Engineer: The target is a bacterial alpha-1,4-glucan:maltose-1-phosphate maltosyltransferase C-terminal domain-containing protein.

Target sequence: MNEYFRPNLWTNTPDILPFVLQEGGRPAFMIRVALAATLSPLYGIYSGYELCENEALPGREEYLDSEKYQYKKRDWNAPGNIKDWIARLNKIRKENRALQGYTNLRFHDAENDAILFYSKMTAARDNIILVVVNLDPHRKQNSFVYVPIESFGQMESDAYQVQDLLSGATYTWRGRRNYVELDPDVQPAHIFLVRR

Starting minibinder sequence: GNLADVRGYFLAPFKEDGKYYVLVVVRGKAKELVREALKDVEVIGEADFSAVVFKAKSKKEQKEIAKTIEKTVKDYLKS

Predicted complex (target, then binder):
């Protein structure tokens, strides 16, 4: 890796809590870390993120009592934590070389403005990852998405398999236009591995 | 709820191969406002509704781009 600067890609910072994390609850934390884990080869998580801590000064993007976080005891096993979600994302990143670079990121069309769809592929096309994210932490969203099938040698009449690395489920997709659905209370993202 | 109920953005400045970039994920109108505020900055990737990757000429410009994005989004979210 020929890198002079490592981006400080944080889901939160010591003094800053983005408004989306203040208002979106557990799904918003899951969405933001999924974006960080799949859009960047390097990312960081500030202490307390996995517990979905979201109290802030009113109308501000600052944690309530930020100095108290230095002295606050935390129950790292508190209900609603997303430690398993983060662990799954980290495993996926380590196991998929396509997720380990920036310059192979490509955005693709989705019919619903709440759905972000992008791909990362190795140059040899031996690791092809398609990521779908529901950007609305409050509502189930669905969309047709337009898969870059030519990039991996498929034509409109061809069927191919995608495996969701987060759930383990496998789907048969055909051609460019395919259906996705994401309930933020269940799973706010798909990370698909293209099979064969 | 309305668009104001989904108040968020994801901002990631990064560097690769000696070049500086800023990725932003932000929905709808806020994305349009970011594109207008940075209309003279090179774009190397974009989702129609929700994401842009800007290429900066320098680390200094990268910081200025990120700051402009934050101000633009926060001003919109407060309106």

Analyst: All structures and binding effects here are computed predictions, not measurements.

Engineer: What does D17N do to the starting binder?

Analyst: It is predicted to be neutral. Neither aspartate nor asparagine at this loop position holds a lasting contact with the target, although the pose shifts. The starting design remains the current lead.

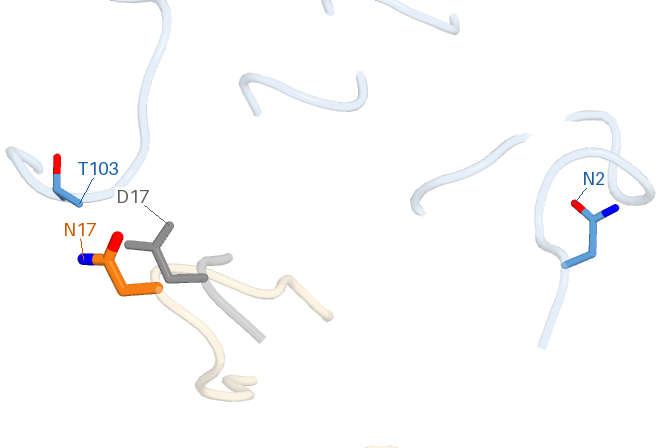
D17N is shown with target Asn2 and Thr103, with the old side chain gray, the new one orange and target residues blue. Here and below, any dashes link polar atoms that lie close in one sampled model; the text follows the consensus of the predictions, so the two can differ.

Engineer: What about K63E, in the third helix?

Analyst: Computed binding goes up. Neither side chain steadily touches the target, so the contacts don't explain the gain from this charge reversal. The mutant becomes the current lead.

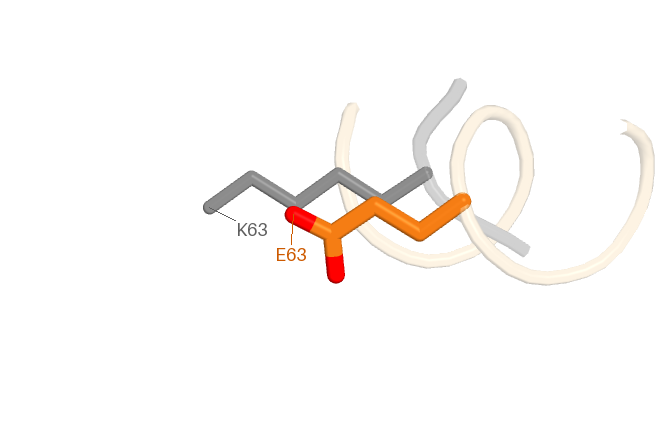
K63E is shown with no target residue close enough to draw.

Engineer: And adding G45E, in the third strand?

Analyst: The calculation favors it. Glycine only grazes target Phe107, whereas glutamate lies against target Arg106 and Phe107 and hydrogen-bonds to the latter's backbone. Binder Leu23 also gains contact with that phenylalanine. The added side chain probably secures this edge of the interface, and G45E is kept.

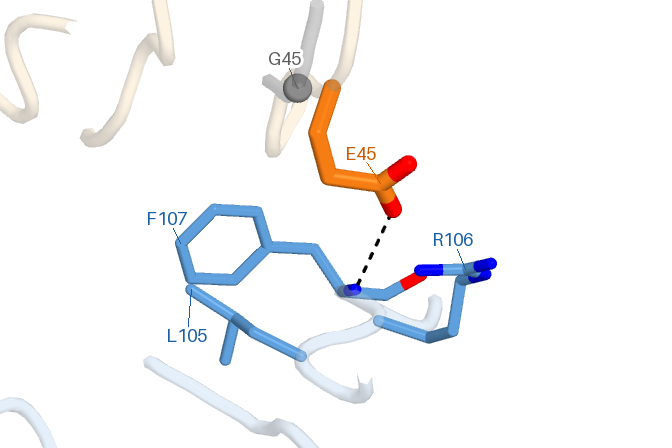
G45E is shown with target Leu105, Arg106 and Phe107.

Engineer: How does V25F fare in the second strand?

Analyst: Computed binding drops sharply. Valine nestles against target Leu116 and Leu135, while the mutant cannot be placed reliably on the target. A plausible reading is that this hydrophobic spot has no room for a ring. Valine stays.

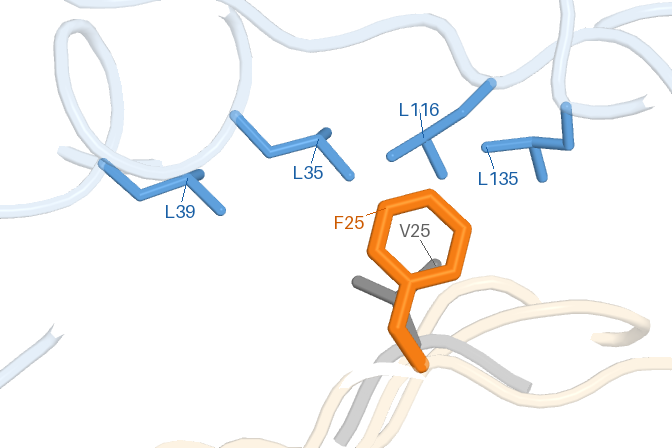
V25F appears with target Leu35, Leu39, Leu116 and Leu135.

Engineer: What happens with the loop replacement R27K?

Analyst: It is predicted to be strongly deleterious. Arginine forms a salt bridge with target Asp113 and rests against Ala114 and Leu135. In a different pose, lysine touches target Asp113 and Leu116 and hydrogen-bonds to the backbones of Asn112 and Ile115. Positive charge alone seems insufficient without arginine's reach and flat guanidinium group, so arginine is retained.

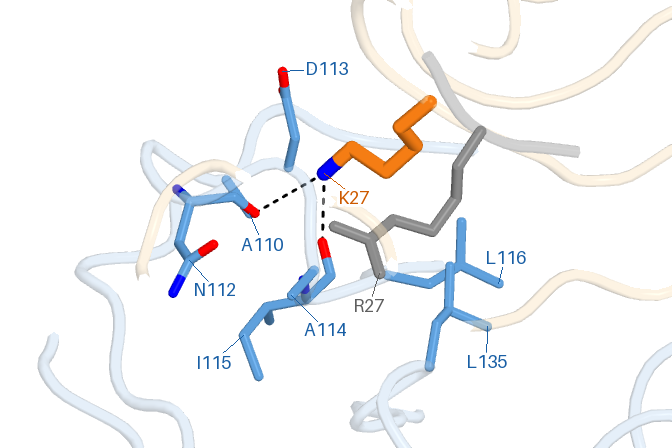
R27K appears with target residues including Asn112, Asp113, Ala114, Ile115 and Leu116.

Engineer: And A47G, in the third strand?

Analyst: The calculation heavily disfavors it. Alanine sits against target Phe107; glycine loses that contact, and the binder docks differently. Losing the methyl group may both uncover the ring and loosen the strand. Alanine stays.

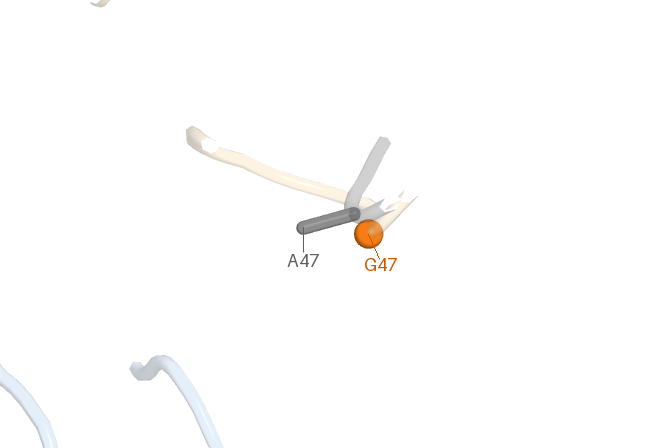
A47G is shown with the old binder laid onto the new pose and no target residue near enough to draw.

Engineer: What does E45W do in the same strand?

Analyst: Computed binding falls far below that of the current lead. Tryptophan still touches target Phe107 but lacks glutamate's hydrogen bond to it and the contact with Arg106. In a different pose, it meets target Met1, Asn2 and Phe5, bonding to the Asn2 backbone. The bulky ring probably fits the original site poorly, and glutamate is kept.

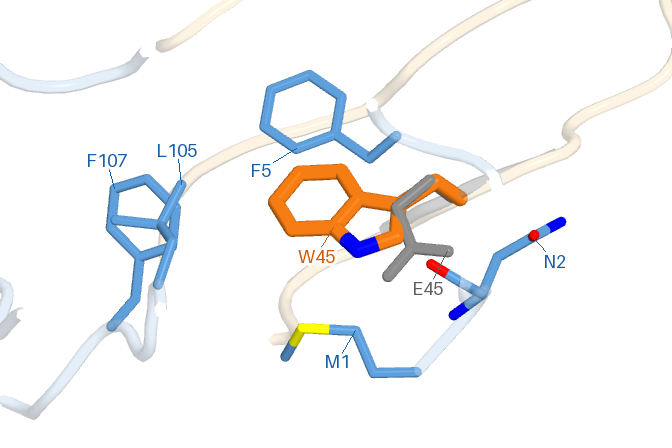
E45W is shown with target Met1, Asn2, Phe5, Leu105 and Phe107, the old binder overlaid on the new pose.

Engineer: How about N2H/F49S, in the first helix and a loop?

Analyst: The pair is predicted to be deleterious. Histidine loses asparagine's faint contact with target Asp113, serine only brushes that aspartate where phenylalanine leans on it, and the pose shifts. The lost ring may matter, but the two effects cannot be separated. Neither replacement is kept.

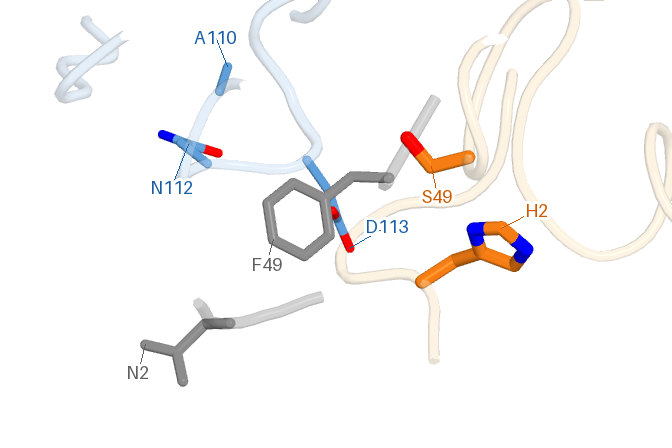
N2H/F49S appears with target Ala110, Asn112 and Asp113.

Engineer: What about E16Y, in the first strand?

Analyst: Computed binding goes down steeply. Both side chains lie against target Tyr102 and Thr103, but tyrosine, in a shifted pose, lacks glutamate's hydrogen bonds to their backbones. Those bonds appear to matter more than surface contact alone, so glutamate stays.

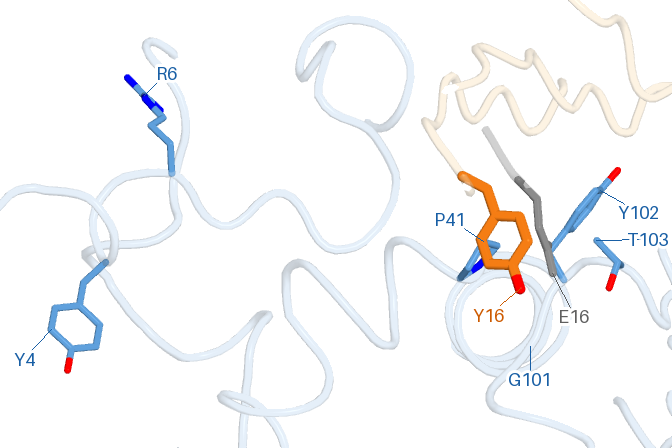
E16Y is shown with target residues including Pro41, Gly101, Tyr102 and Thr103.

Engineer: And F14L, along that strand?

Analyst: It is strongly disfavored by the calculation. Phenylalanine contacts target Pro7 and Tyr102, while leucine meets target Phe5 and Pro7 in a different pose. Leaving Tyr102 may be the cost. The current lead is unchanged.

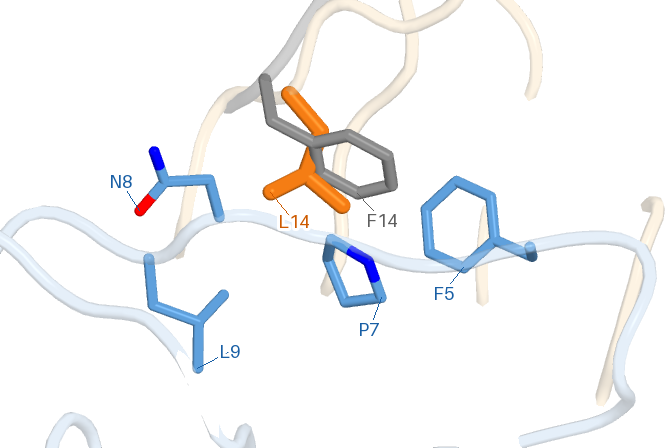
F14L appears with target Phe5, Pro7, Asn8 and Leu9, the old binder overlaid on the new pose.

Engineer: What comes of F10D, also in the first strand?

Analyst: This mutant is predicted to be highly deleterious. Phenylalanine sits among target Leu9, Arg32, Leu35, Ala36 and Leu39, a mostly hydrophobic patch. Aspartate keeps only Arg32, forming a salt bridge. As the pose shifts, binder Tyr9 gains contact with target Ile16 but loses its backbone hydrogen bond to target Arg32. The charge pair apparently cannot replace the buried ring, and phenylalanine stays.

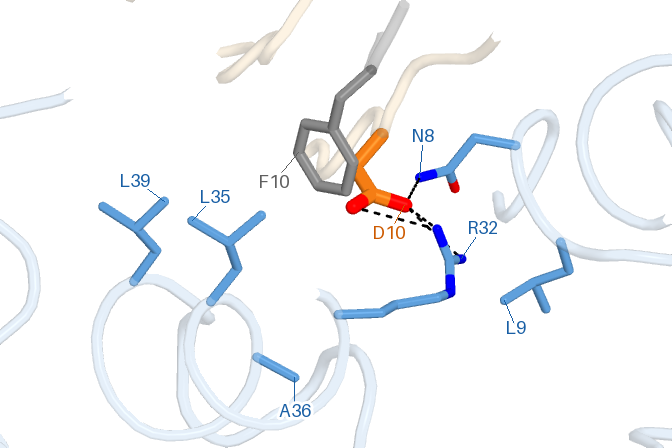
F10D is shown with target Asn8, Leu9, Arg32, Leu35, Ala36 and Leu39.

Engineer: How does E46D do, in the third strand?

Analyst: Computed binding goes down a long way. Glutamate merely skims target Phe107, and aspartate has no stable contact. The pose shifts, and binder Arg27 gains a hydrogen bond to the backbone of target Asp113. These contacts don't explain so large a loss, though aspartate generally suits strands less well. The replacement is dropped.

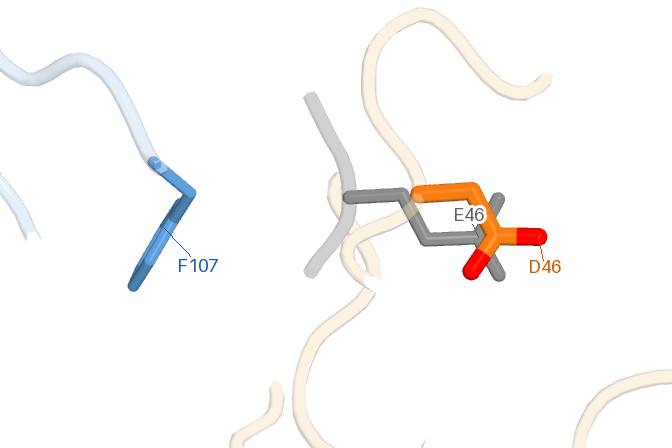
E46D appears with target Phe107.

Engineer: And K74Y, in the third helix?

Analyst: It is predicted to be beneficial. Lysine's salt bridge with target Glu61 gives way to tyrosine resting against target Phe19. Covering a nonpolar surface may be worth more here than a charge pair competing with water. K74Y joins the current lead.

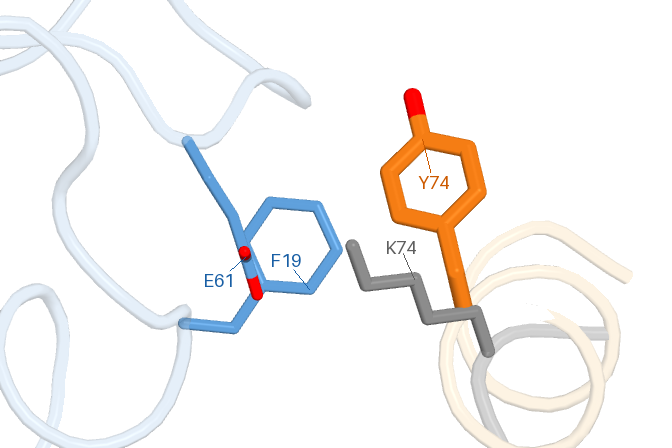
K74Y is shown with target Phe19 and Glu61.

Engineer: What about F14I/D48K, in the first strand and a loop?

Analyst: Computed binding rises. The pose shifts, but isoleucine preserves the contact with target Tyr102 that leucine loses. Binder Asp48 sits near the likewise negative target Asp109, which lysine touches only lightly. Relief of that repulsion is a plausible reason, though neither replacement can be credited alone. Both are carried forward.

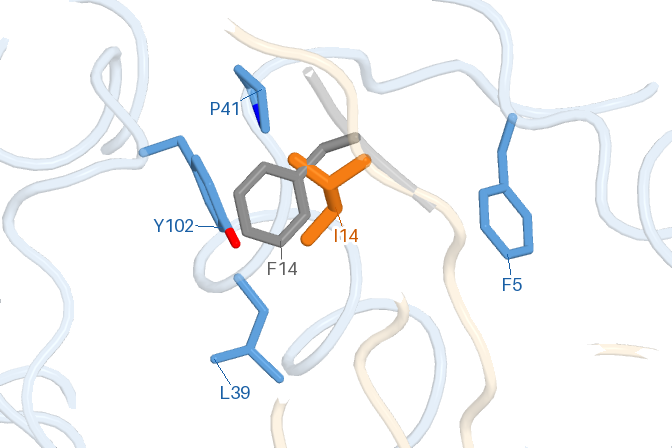
F14I appears with target Phe5, Leu39, Pro41 and Tyr102.

Engineer: What does the loop replacement Y9V do?

Analyst: Computed binding is about unchanged. Tyrosine touches target Ile16, whereas valine meets target Trp10 and Val20 and hydrogen-bonds through its backbone to Arg32. Binder Leu11 and Glu70 also reach target Trp10, and binder Tyr74 reaches target Asp15. The added contacts bring no clear advantage, so tyrosine stays.

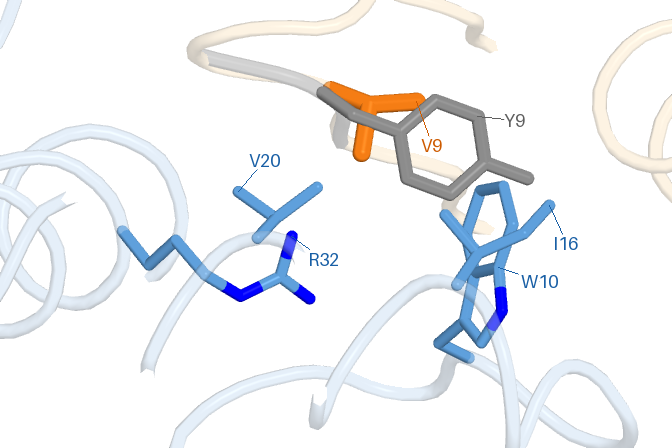
Y9V is shown with target Trp10, Ile16, Val20 and Arg32.

Engineer: And Y9M?

Analyst: It is predicted to be neutral. Methionine gives up the contact with target Ile16, while its backbone hydrogen-bonds to target Arg32. The position seems to accept varied hydrophobic side chains, and the current lead stands.

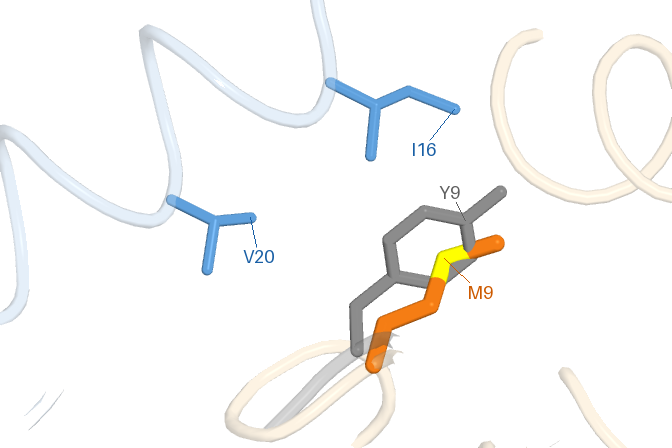
Y9M appears with target Ile16 and Val20.

Engineer: How does I14K fare in the first strand?

Analyst: The calculation neither favors nor disfavors it. Lysine keeps isoleucine's contact with target Tyr102 and adds a hydrogen bond to the backbone of target Leu39. Binder Val6 gains contact with target Val20, and binder Arg27 bonds to the backbone of target Asp113. Lysine's long hydrocarbon stem may stand in for isoleucine, which is retained.

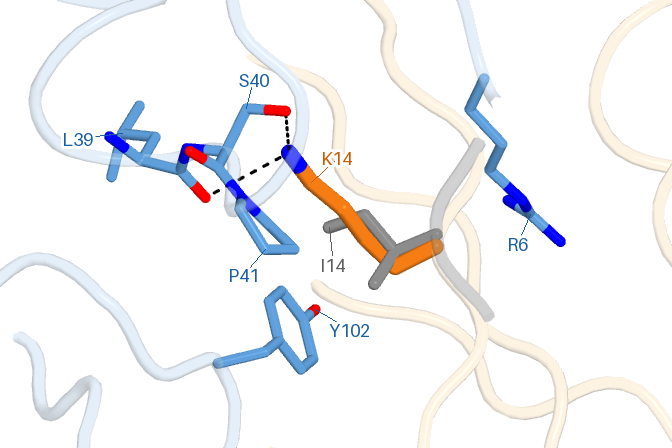
I14K is shown with target Arg6, Leu39, Ser40, Pro41 and Tyr102.

Engineer: What about E70Q, in the third helix?

Analyst: Computed binding holds about level. Glutamate touches target Thr11 and hydrogen-bonds to it and Thr13, while glutamine makes no persistent contact. Those bonds apparently add little net benefit. The current lead keeps glutamate.

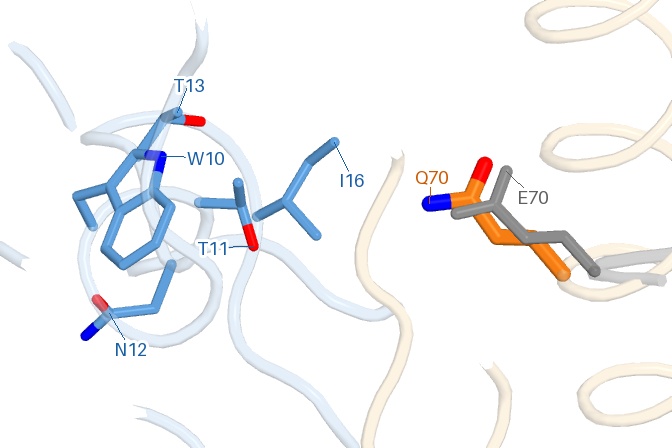
E70Q appears with target Trp10, Thr11, Asn12, Thr13 and Ile16.

Engineer: Which design ranks best overall?

Analyst: The F14I/G45E/D48K/K63E/K74Y mutant, whose interface is confidently modelled and whose computed binding is far above that of the start.

Its sequence is: GNLADVRGYFLAPIKEDGKYYVLVVVRGKAKELVREALKDVEVIEEAKFSAVVFKAKSKKEQEEIAKTIEKTVYDYLKS

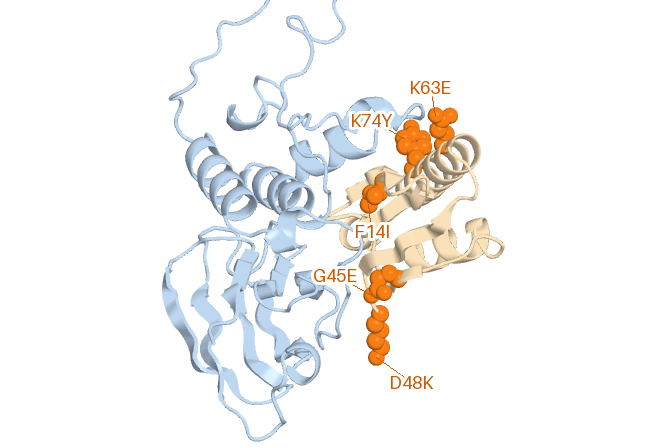
The whole final complex shows the target in pale blue and the binder in pale orange, with side chains that differ from the start as orange spheres.

Engineer: So what does this target want from a binder?

Analyst: The predictions favor strands with closely fitted hydrophobic side chains: an aromatic Phe10 against target Leu35, Ala36 and Leu39, a compact Val25 against target Leu116 and Leu135, and a small Ala47 against target Phe107. Binder position 14 appears to need contact with target Tyr102, which phenylalanine, isoleucine and lysine each provide.

Around that core, they favor binder Glu16 and Glu45 bonding to the target backbone at Thr103 and Phe107, respectively, and Arg27 beside target Ala114 and Leu135. They also favor an aromatic Tyr74, which in the best design lies against target Pro14 and Ile16. Binder Glu46 and Glu63 are preferred for reasons the contacts leave open, while positions 9 and 70 tolerate the replacements tried.

The predictions argue against large rings at binder positions 25 and 45, aspartate at 10 or 46, leucine at 14, tyrosine at 16, lysine at 27 and glycine at 47. Keeping binder Phe49 and avoiding negative charge near target Asp109 may also help, though both ideas rest on paired replacements.